# Fitting a nanobody to the surface of YtxJ

Let's begin with the surface our nanobody covers: a helix bearing a hydrophobic patch, a glutamine and several lysines, beside a mostly polar loop. It belongs to YtxJ, a bacillithiol system redox-active protein from Bacteroidota. All structures and binding effects here are computed, and none has been tested experimentally.

The target sequence: MNWNILENLTQLEQIKQESFEKKMLVFKHSTRCIVSKMALKQFEKDFNLDNSITPYFLDLIANRHISNQIAEDYSVEHQSPQIILIENGKAIFNASHSEIDALELANL

The starting nanobody: EVQLVESGGGLVQPGRSLTLSCAASGFPMDRRLTGWYRQAPGKQRELVAAILRSVTEFADSVKGRFTISRDNAKNSIYLQMNSLRPEDTALYYCAAWNGSGAFSYWGQGTQVTVSS

Here is the predicted structure of the unmutated complex.
């Protein structure tokens, strides 16, 4: 997968604006957690929607404040790990922990 | 009520093989992060192998010797341990993580002893 790295709070406005053209995915990942590691590994194996979804990777060890801002902006409680799918400036889907499944994104 | 029951431990000679089994009741294993941990006397419990749907993870010390599998019809996971070494001697625990947070379920453990 070709991840866009989400590491600056200023990127959130760009993501919101681009979400009016294409679905934006944020994957929240903790590098110290086996649940997050396995969820990421499974997600990367199954994800095949590069043409319709732009994927962003958020490292929660370094950037918890960005995750908190996303939770506030989109009214989705922070979880670790978590995916959030954004379309037209709104979160239209989220899943956490072992519920994270790239194959389910195709129907959204 | 969630239960995890391990079996298959025993005393074996170095170089031999064992298969550990873990049967789960009270939850389906097929979409849950599950796996095996081990604890040797005086040491911390360590991950041996984990499985989530179609991906697996192994401790470096067992890569190439151990495999993990799941049988969804039996709601069970298995640890195949090949080329066993004395340092593999430990109490082996089956573990499952609930998808809703920090809770993990553990079995009571099965002893594996590798000795001449």
């Amino acid at each position: 997968m070709n991840w866009n790295i989400l590491e600056n709070l200023t990127q959130l406005e760009q993501i919101k604006q681009e979400s009016f053209e294409k679905k934006m995915l944020v994957f929240k990942h903790s590098t110290r957690c086996i649940v997050s590691k396995m969820a990421l590994k499974q997600f990367e194996k199954d994800f095949n929607l590069d043409n319709s979804i732009t994927p962003y990777f958020l490292d929660l060890i370094a950037n918890r404040h960005i995750s908190n801002q996303i939770a506030e902006d989109y009214s989705v409680e922070h979880q670790s790990p978590q995916i959030i799918l954004i379309e037209n400036g709104k979160a239209i889907f989220n899943a956490s922990h072992s519920e994270i499944d790239a194959l389910e994104l195709a129907n959204l | 009520e969630v239960q995890l029951v391990e079996s298959g431990g025993g005393l074996v000679q170095p170089g031999r093989s064992l298969t550990l089994s873990c049967a789960a009741s009270g939850f389906p294993m097929d979409r849950r992060l599950t796996g095996w941990y081990r604890q040797a006397p005086g040491k911390q419990r360590e991950l041996v192998a984990a499985i989530l749907r179609s991906v697996t993870e192994f401790a470096d010390s067992v890569k190439g010797r151990f495999t993990i599998s799941r049988d969804n019809a039996k709601n069970s996971i298995y640890l195949q341990m090949n080329s066993l070494r004395p340092e593999d001697t430990a109490l082996y625990y089956c573990a499952a993580w609930n998808g809703s947070g920090a809770f993990s379920y553990w079995g009571q453990g099965t002893q594996v002893t590798v000795s001449s």

Numbering runs sequentially along each chain, without an antibody scheme, and substitutions are always in the nanobody. At the outset, its CDR2 loop lies along the target's helix from Lys37 to Lys45. Its Leu33 and Trp97 meet target Val35, while its Arg31 pairs with target Asp101.

## 1. Ser54Trp

Ser54Trp, in CDR2, comes out far behind the starting design in the prediction. Serine hydrogen-bonds to target Gln42 and Lys45 through both backbone and side chain. With tryptophan, the nanobody cannot be placed reliably, perhaps because the ring is too bulky here.

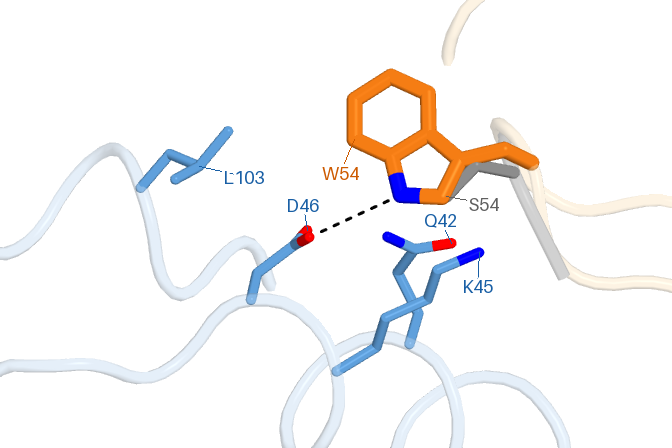
Ser54Trp near target Gln42, Lys45 and Asp46, with the old side chain gray, the new one orange and target residues blue. Throughout, dashed lines are the polar contacts of just the one model drawn; a bond that most other predictions lack is treated as absent in the text.

## 2. Arg31Lys + Arg53Phe

Arg31Lys + Arg53Phe is computed to be strongly unfavorable. In the starting design, CDR1's Arg31 forms a salt bridge with target Asp101, and CDR2's Arg53 hydrogen-bonds to the target backbone at Ser98 and Ile100. Phenylalanine's ring cannot make those bonds, but this candidate gives no dependable binding geometry, and we cannot separate the two effects.

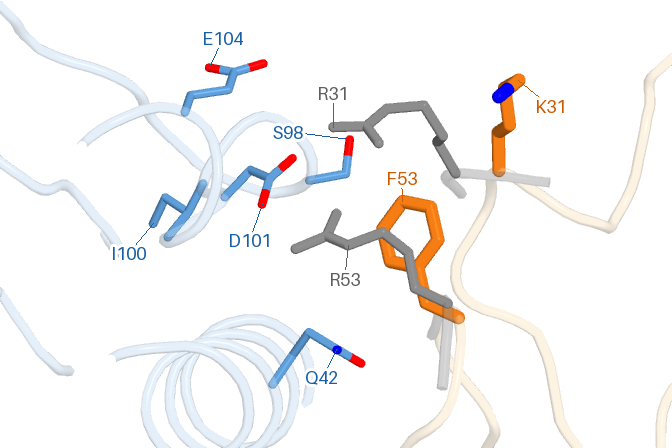
Arg31Lys + Arg53Phe near target Gln42, Ser98, Ile100 and Asp101.

## 3. Leu52Phe

With Leu52Phe, predicted affinity is higher, and this becomes the current lead. Leucine at this CDR2 position reaches only target Met38; phenylalanine also touches Ala39, Gln42 and Ser98. The ring probably fills space between the target's helix and loop. Next door, the nanobody's Arg53 gains a salt bridge with target Asp101.

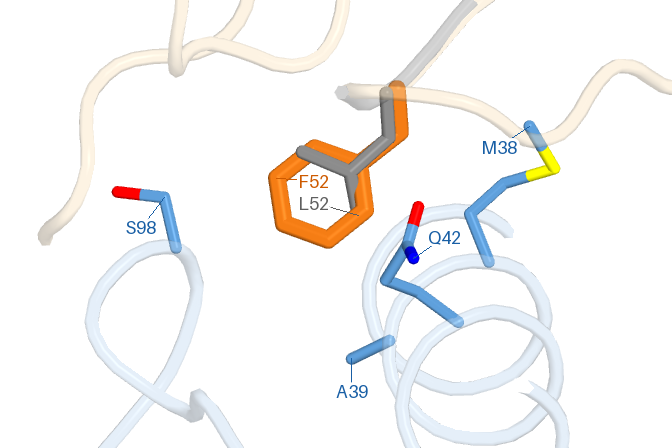
Leu52Phe with target Met38, Ala39, Gln42 and Ser98.

## 4. Gly101Tyr

Gly101Tyr, in CDR3, leaves the prediction about level and is not kept. Glycine only grazes target His97, and tyrosine finds no lasting partner.

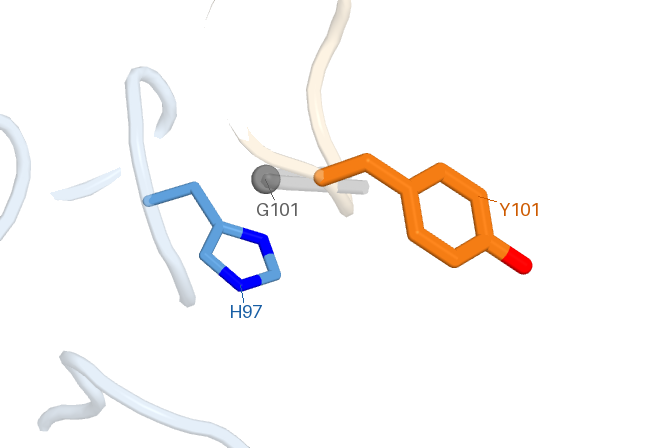
Gly101Tyr with target His97.

## 5. Arg31His + Ser54Gln

Predicted affinity is much lower with Arg31His + Ser54Gln. Histidine gives up the salt bridge to target Asp101. Glutamine rests against target Lys45, but of serine's hydrogen bonds it retains only the one from its backbone to target Gln42. Either loss could contribute.

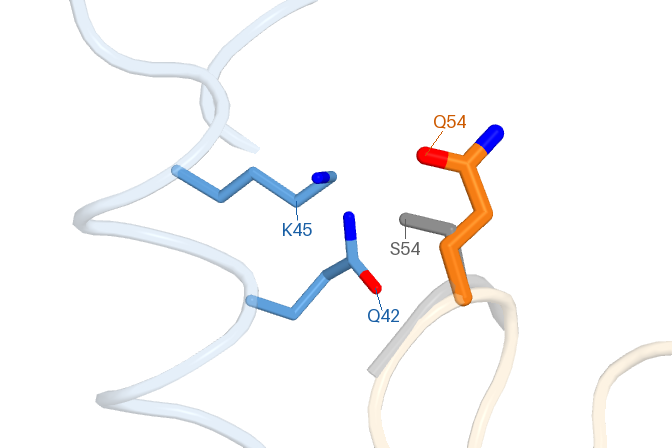
Ser54Gln with target Gln42 and Lys45.

## 6. Leu33Pro + Glu57Lys

Leu33Pro + Glu57Lys falls far behind the current lead in the prediction. In CDR1, leucine covers target Ile34, Val35 and Met38, whereas proline keeps only Val35. In CDR2, reversing the charge at 57 removes salt bridges to target Lys37 and Lys41 and may add repulsion, though proline could matter as much.

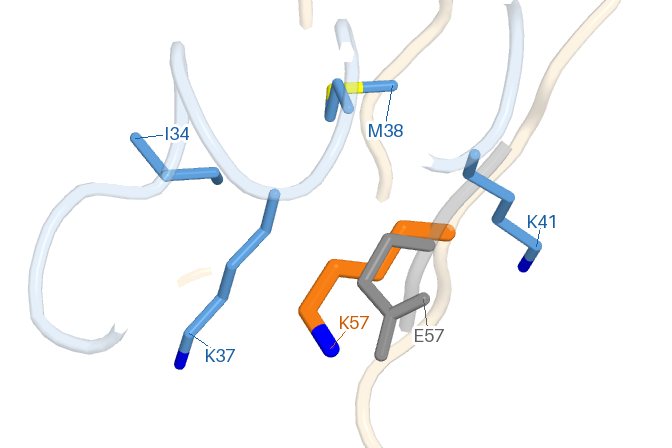
Glu57Lys with target Ile34, Lys37, Met38 and Lys41.

## 7. Leu33Gly + Ile51Leu

Leu33Gly + Ile51Leu is computed to be roughly neutral, so the lead stands. Glycine loses leucine's hydrophobic contacts, while position 51 in CDR2 skims target Met38 either way. The nanobody's Ala50 and Trp97 now settle against that methionine, which may compensate.

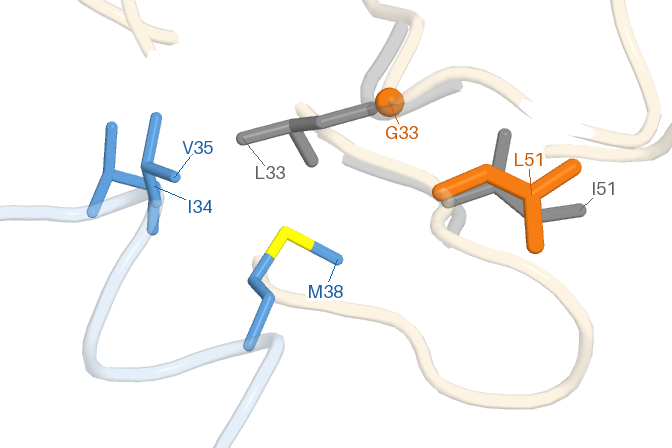
Leu33Gly + Ile51Leu with target Ile34, Val35 and Met38.

## 8. Arg31Met

Arg31Met comes out behind in the prediction. Uncharged methionine cannot keep the salt bridge to target Asp101 and merely brushes target Ser98. This single substitution suggests that the charge pair helps the current lead.

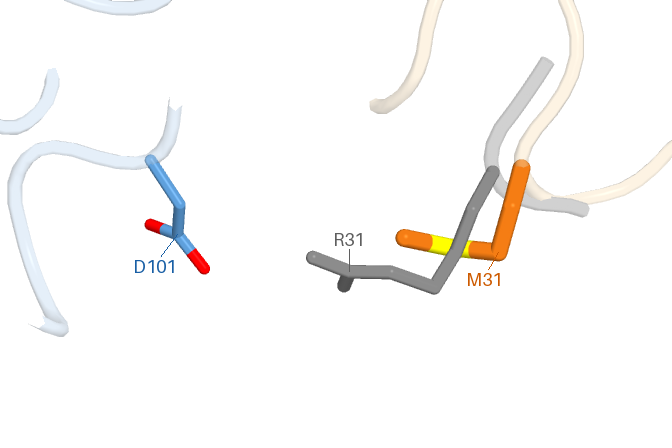
Arg31Met with target Asp101.

## 9. Leu33Val + Ser54Thr

Leu33Val + Ser54Thr is computed to be favorable, and both join Phe52 in the lead. Valine keeps target Val35 and Met38 but releases Ile34, while the nanobody's Ala50 gains contact with target Ile34 and Met38. Threonine preserves serine's hydrogen bonds to target Gln42 and Lys45.

These compact, branched side chains may seat the nanobody better, but we cannot credit either alone. Notice that Arg31 loses its bridge to target Asp101, so that pairing appears dispensable in this setting.

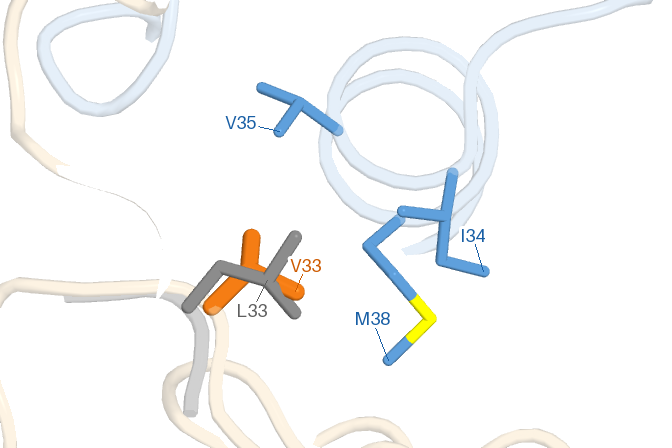
Leu33Val with target Ile34, Val35 and Met38.

## 10. Phe52Gln

Phe52Gln sharply lowers predicted affinity. Glutamine holds on to target Met38 but lets go of Ala39, Gln42 and Ser98, and the nanobody's Arg53 loses its bond to the backbone of target Ser98. The ring seems both to fill space and to support its neighbor.

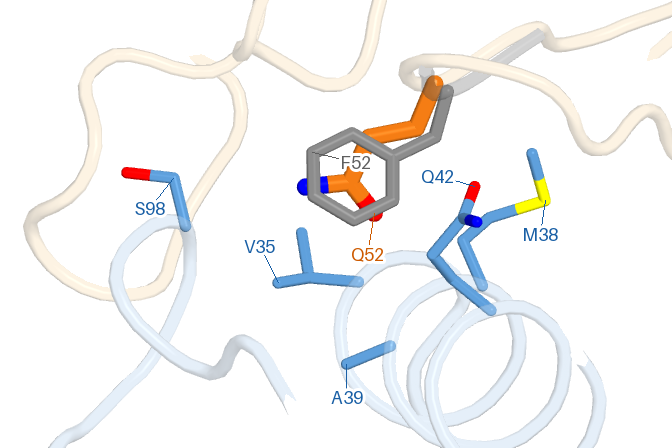
Phe52Gln with target Met38, Ala39, Gln42 and Ser98.

## 11. Arg32Leu + Glu57His

The prediction hardly moves with Arg32Leu + Glu57His, and neither is retained. Position 32 in CDR1 stays at the fringe, near target Ser98. Histidine loses the salt bridge to target Lys41, keeps Met38 and adds Ile34, plausibly an even trade.

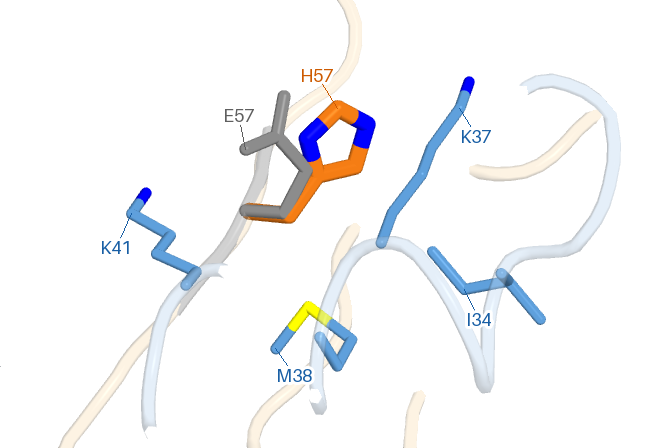
Glu57His with target Ile34, Lys37, Met38 and Lys41.

## 12. Phe103Met

Phe103Met leaves predicted affinity essentially unchanged, and the lead stays. Neither side chain at this CDR3 position makes sustained contact with the target.

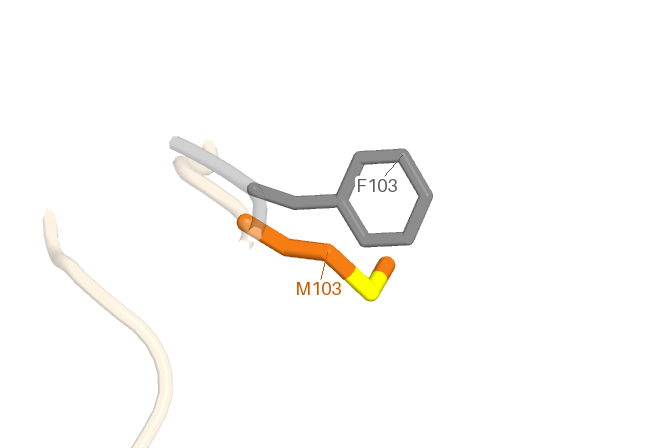
Phe103Met, with no target residue close enough to show.

## 13. Phe52Arg + Thr54Arg

Phe52Arg + Thr54Arg comes out far behind in the prediction. Arg52 bonds to the target backbone at His97 and Ile100, and Arg54 forms salt bridges with target Asp46 and Asp101. Yet the ring's contacts with target Gln42 and Ser98 disappear, as do threonine's side-chain hydrogen bonds. The new polar contacts may not repay those losses and the cost of stripping water from two charges.

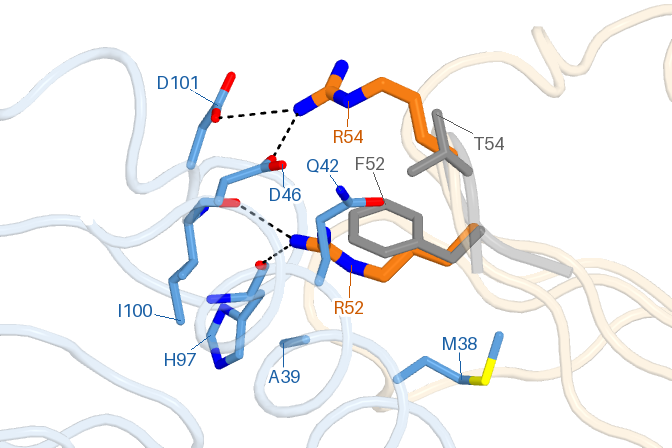
Phe52Arg + Thr54Arg with target Met38, Gln42, Asp46, His97, Ile100 and Asp101.

## 14. Thr56Arg + Gly99Ser

Thr56Arg + Gly99Ser roughly ties the lead in the prediction and is set aside. Position 56 in CDR2 bonds to target Lys41 through its backbone, which arginine can do too. In CDR3, serine turns a glancing contact into hydrogen bonds with target Ser98; the contacts don't explain why no gain follows.

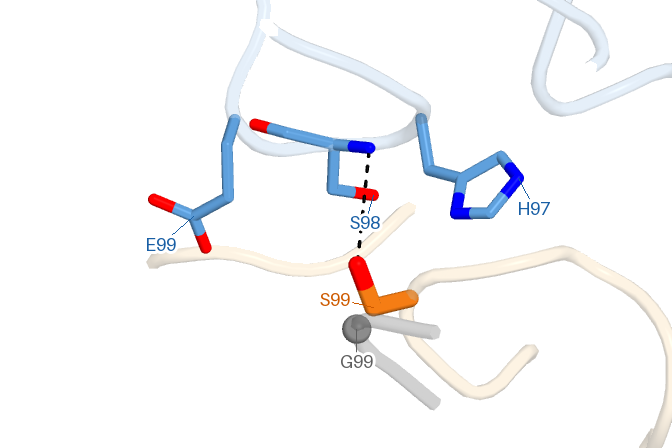
Gly99Ser with target His97, Ser98 and Glu99.

## 15. Glu57Leu

Glu57Leu is computed to make little difference, so glutamate stays. Leucine forfeits the salt bridge to target Lys41 but lies against Lys37 and Met38. Nonpolar contact, perhaps helped by new CDR3 contacts with the target loop, can apparently replace the charge pair.

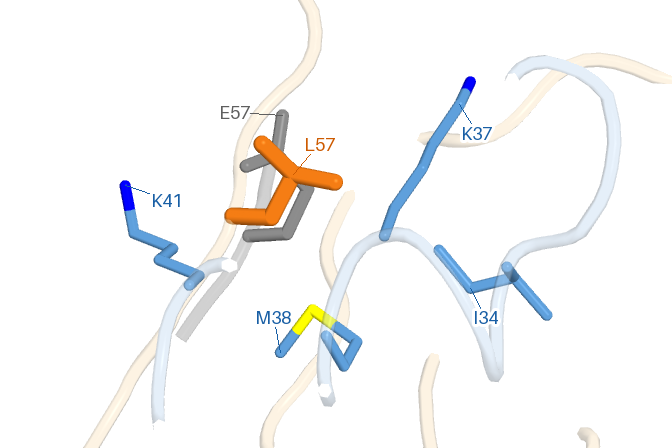
Glu57Leu with target Ile34, Lys37, Met38 and Lys41.

## 16. Trp97Glu + Phe103Met

Trp97Glu + Phe103Met comes out ahead in the prediction and becomes the current lead. In CDR3, tryptophan rests on target Ile34 and Val35. Glutamate keeps the Val35 contact and hydrogen-bonds to the backbone and side chain of target Ser98, while the nanobody's Met103 now covers target Ile34.

Because Phe103Met alone is neutral on the same background, the gain appears to need Glu97, possibly with methionine taking over some of tryptophan's packing.

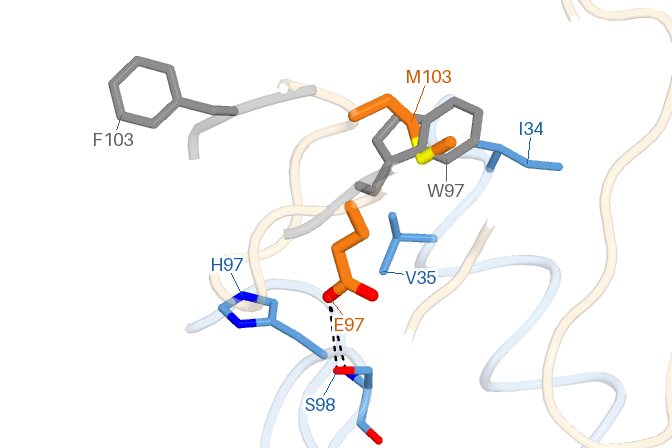
Trp97Glu + Phe103Met with target Ile34, Val35, His97 and Ser98.

## 17. Thr54Tyr + Val55His

With Thr54Tyr + Val55His, predicted affinity is far lower. Tyrosine loses all of threonine's bonds to target Gln42 and Lys45, while histidine keeps valine's contacts with target Lys41 and Gln42 and adds Lys45. Bulk at 54 is the likelier cause, although this pair does not isolate it.

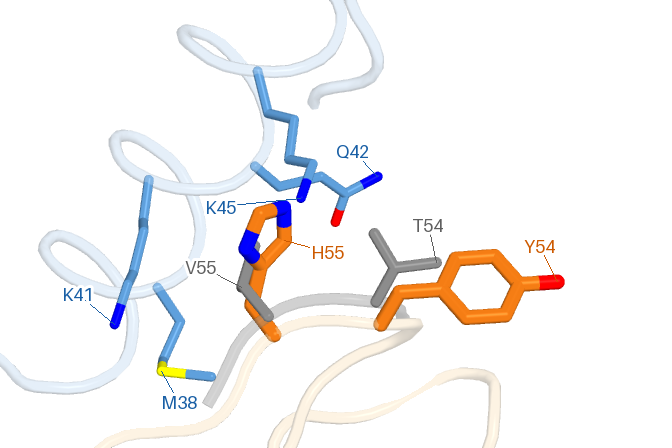
Thr54Tyr + Val55His with target Met38, Lys41, Gln42 and Lys45.

## What this surface asks of a binder

Candidate 16 is the best overall, far ahead of the start in predicted affinity and with a confidently modeled interface. It carries Leu33Val + Leu52Phe + Ser54Thr + Trp97Glu + Phe103Met.

Its sequence: EVQLVESGGGLVQPGRSLTLSCAASGFPMDRRVTGWYRQAPGKQRELVAAIFRTVTEFADSVKGRFTISRDNAKNSIYLQMNSLRPEDTALYYCAAENGSGAMSYWGQGTQVTVSS

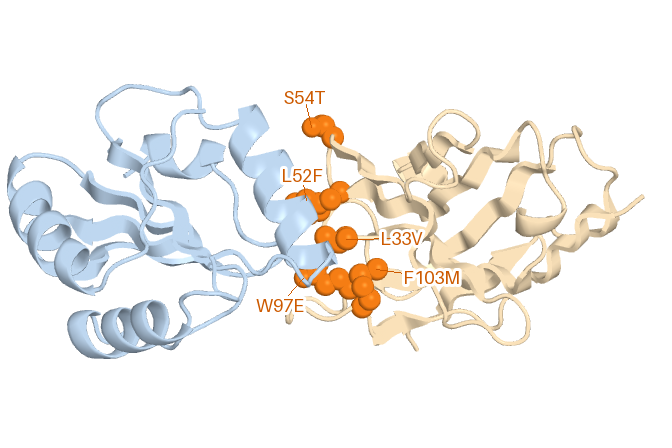
The final complex, with the target pale blue, the nanobody pale orange and the substituted side chains as orange spheres.

The predictions favor an interface carried by CDR2: phenylalanine at 52 between the target's helix and loop, arginine at 53 reaching target Ser98 and Asp101, and a small hydroxyl side chain at 54 for target Gln42 and Lys45.

Around that core, they favor modest hydrophobic side chains, such as the nanobody's Val33, Ala50 and Met103, over target Ile34, Val35 and Met38, together with a hydrogen-bond acceptor at 97 facing target Ser98. Position 57 accepts either glutamate or leucine.

They argue against bulky residues at 54 and polar replacements at 52. Less certainly, since these appear only in pairs, they also discourage proline at 33, phenylalanine at 53 and a lysine at 57 facing the target's own lysines.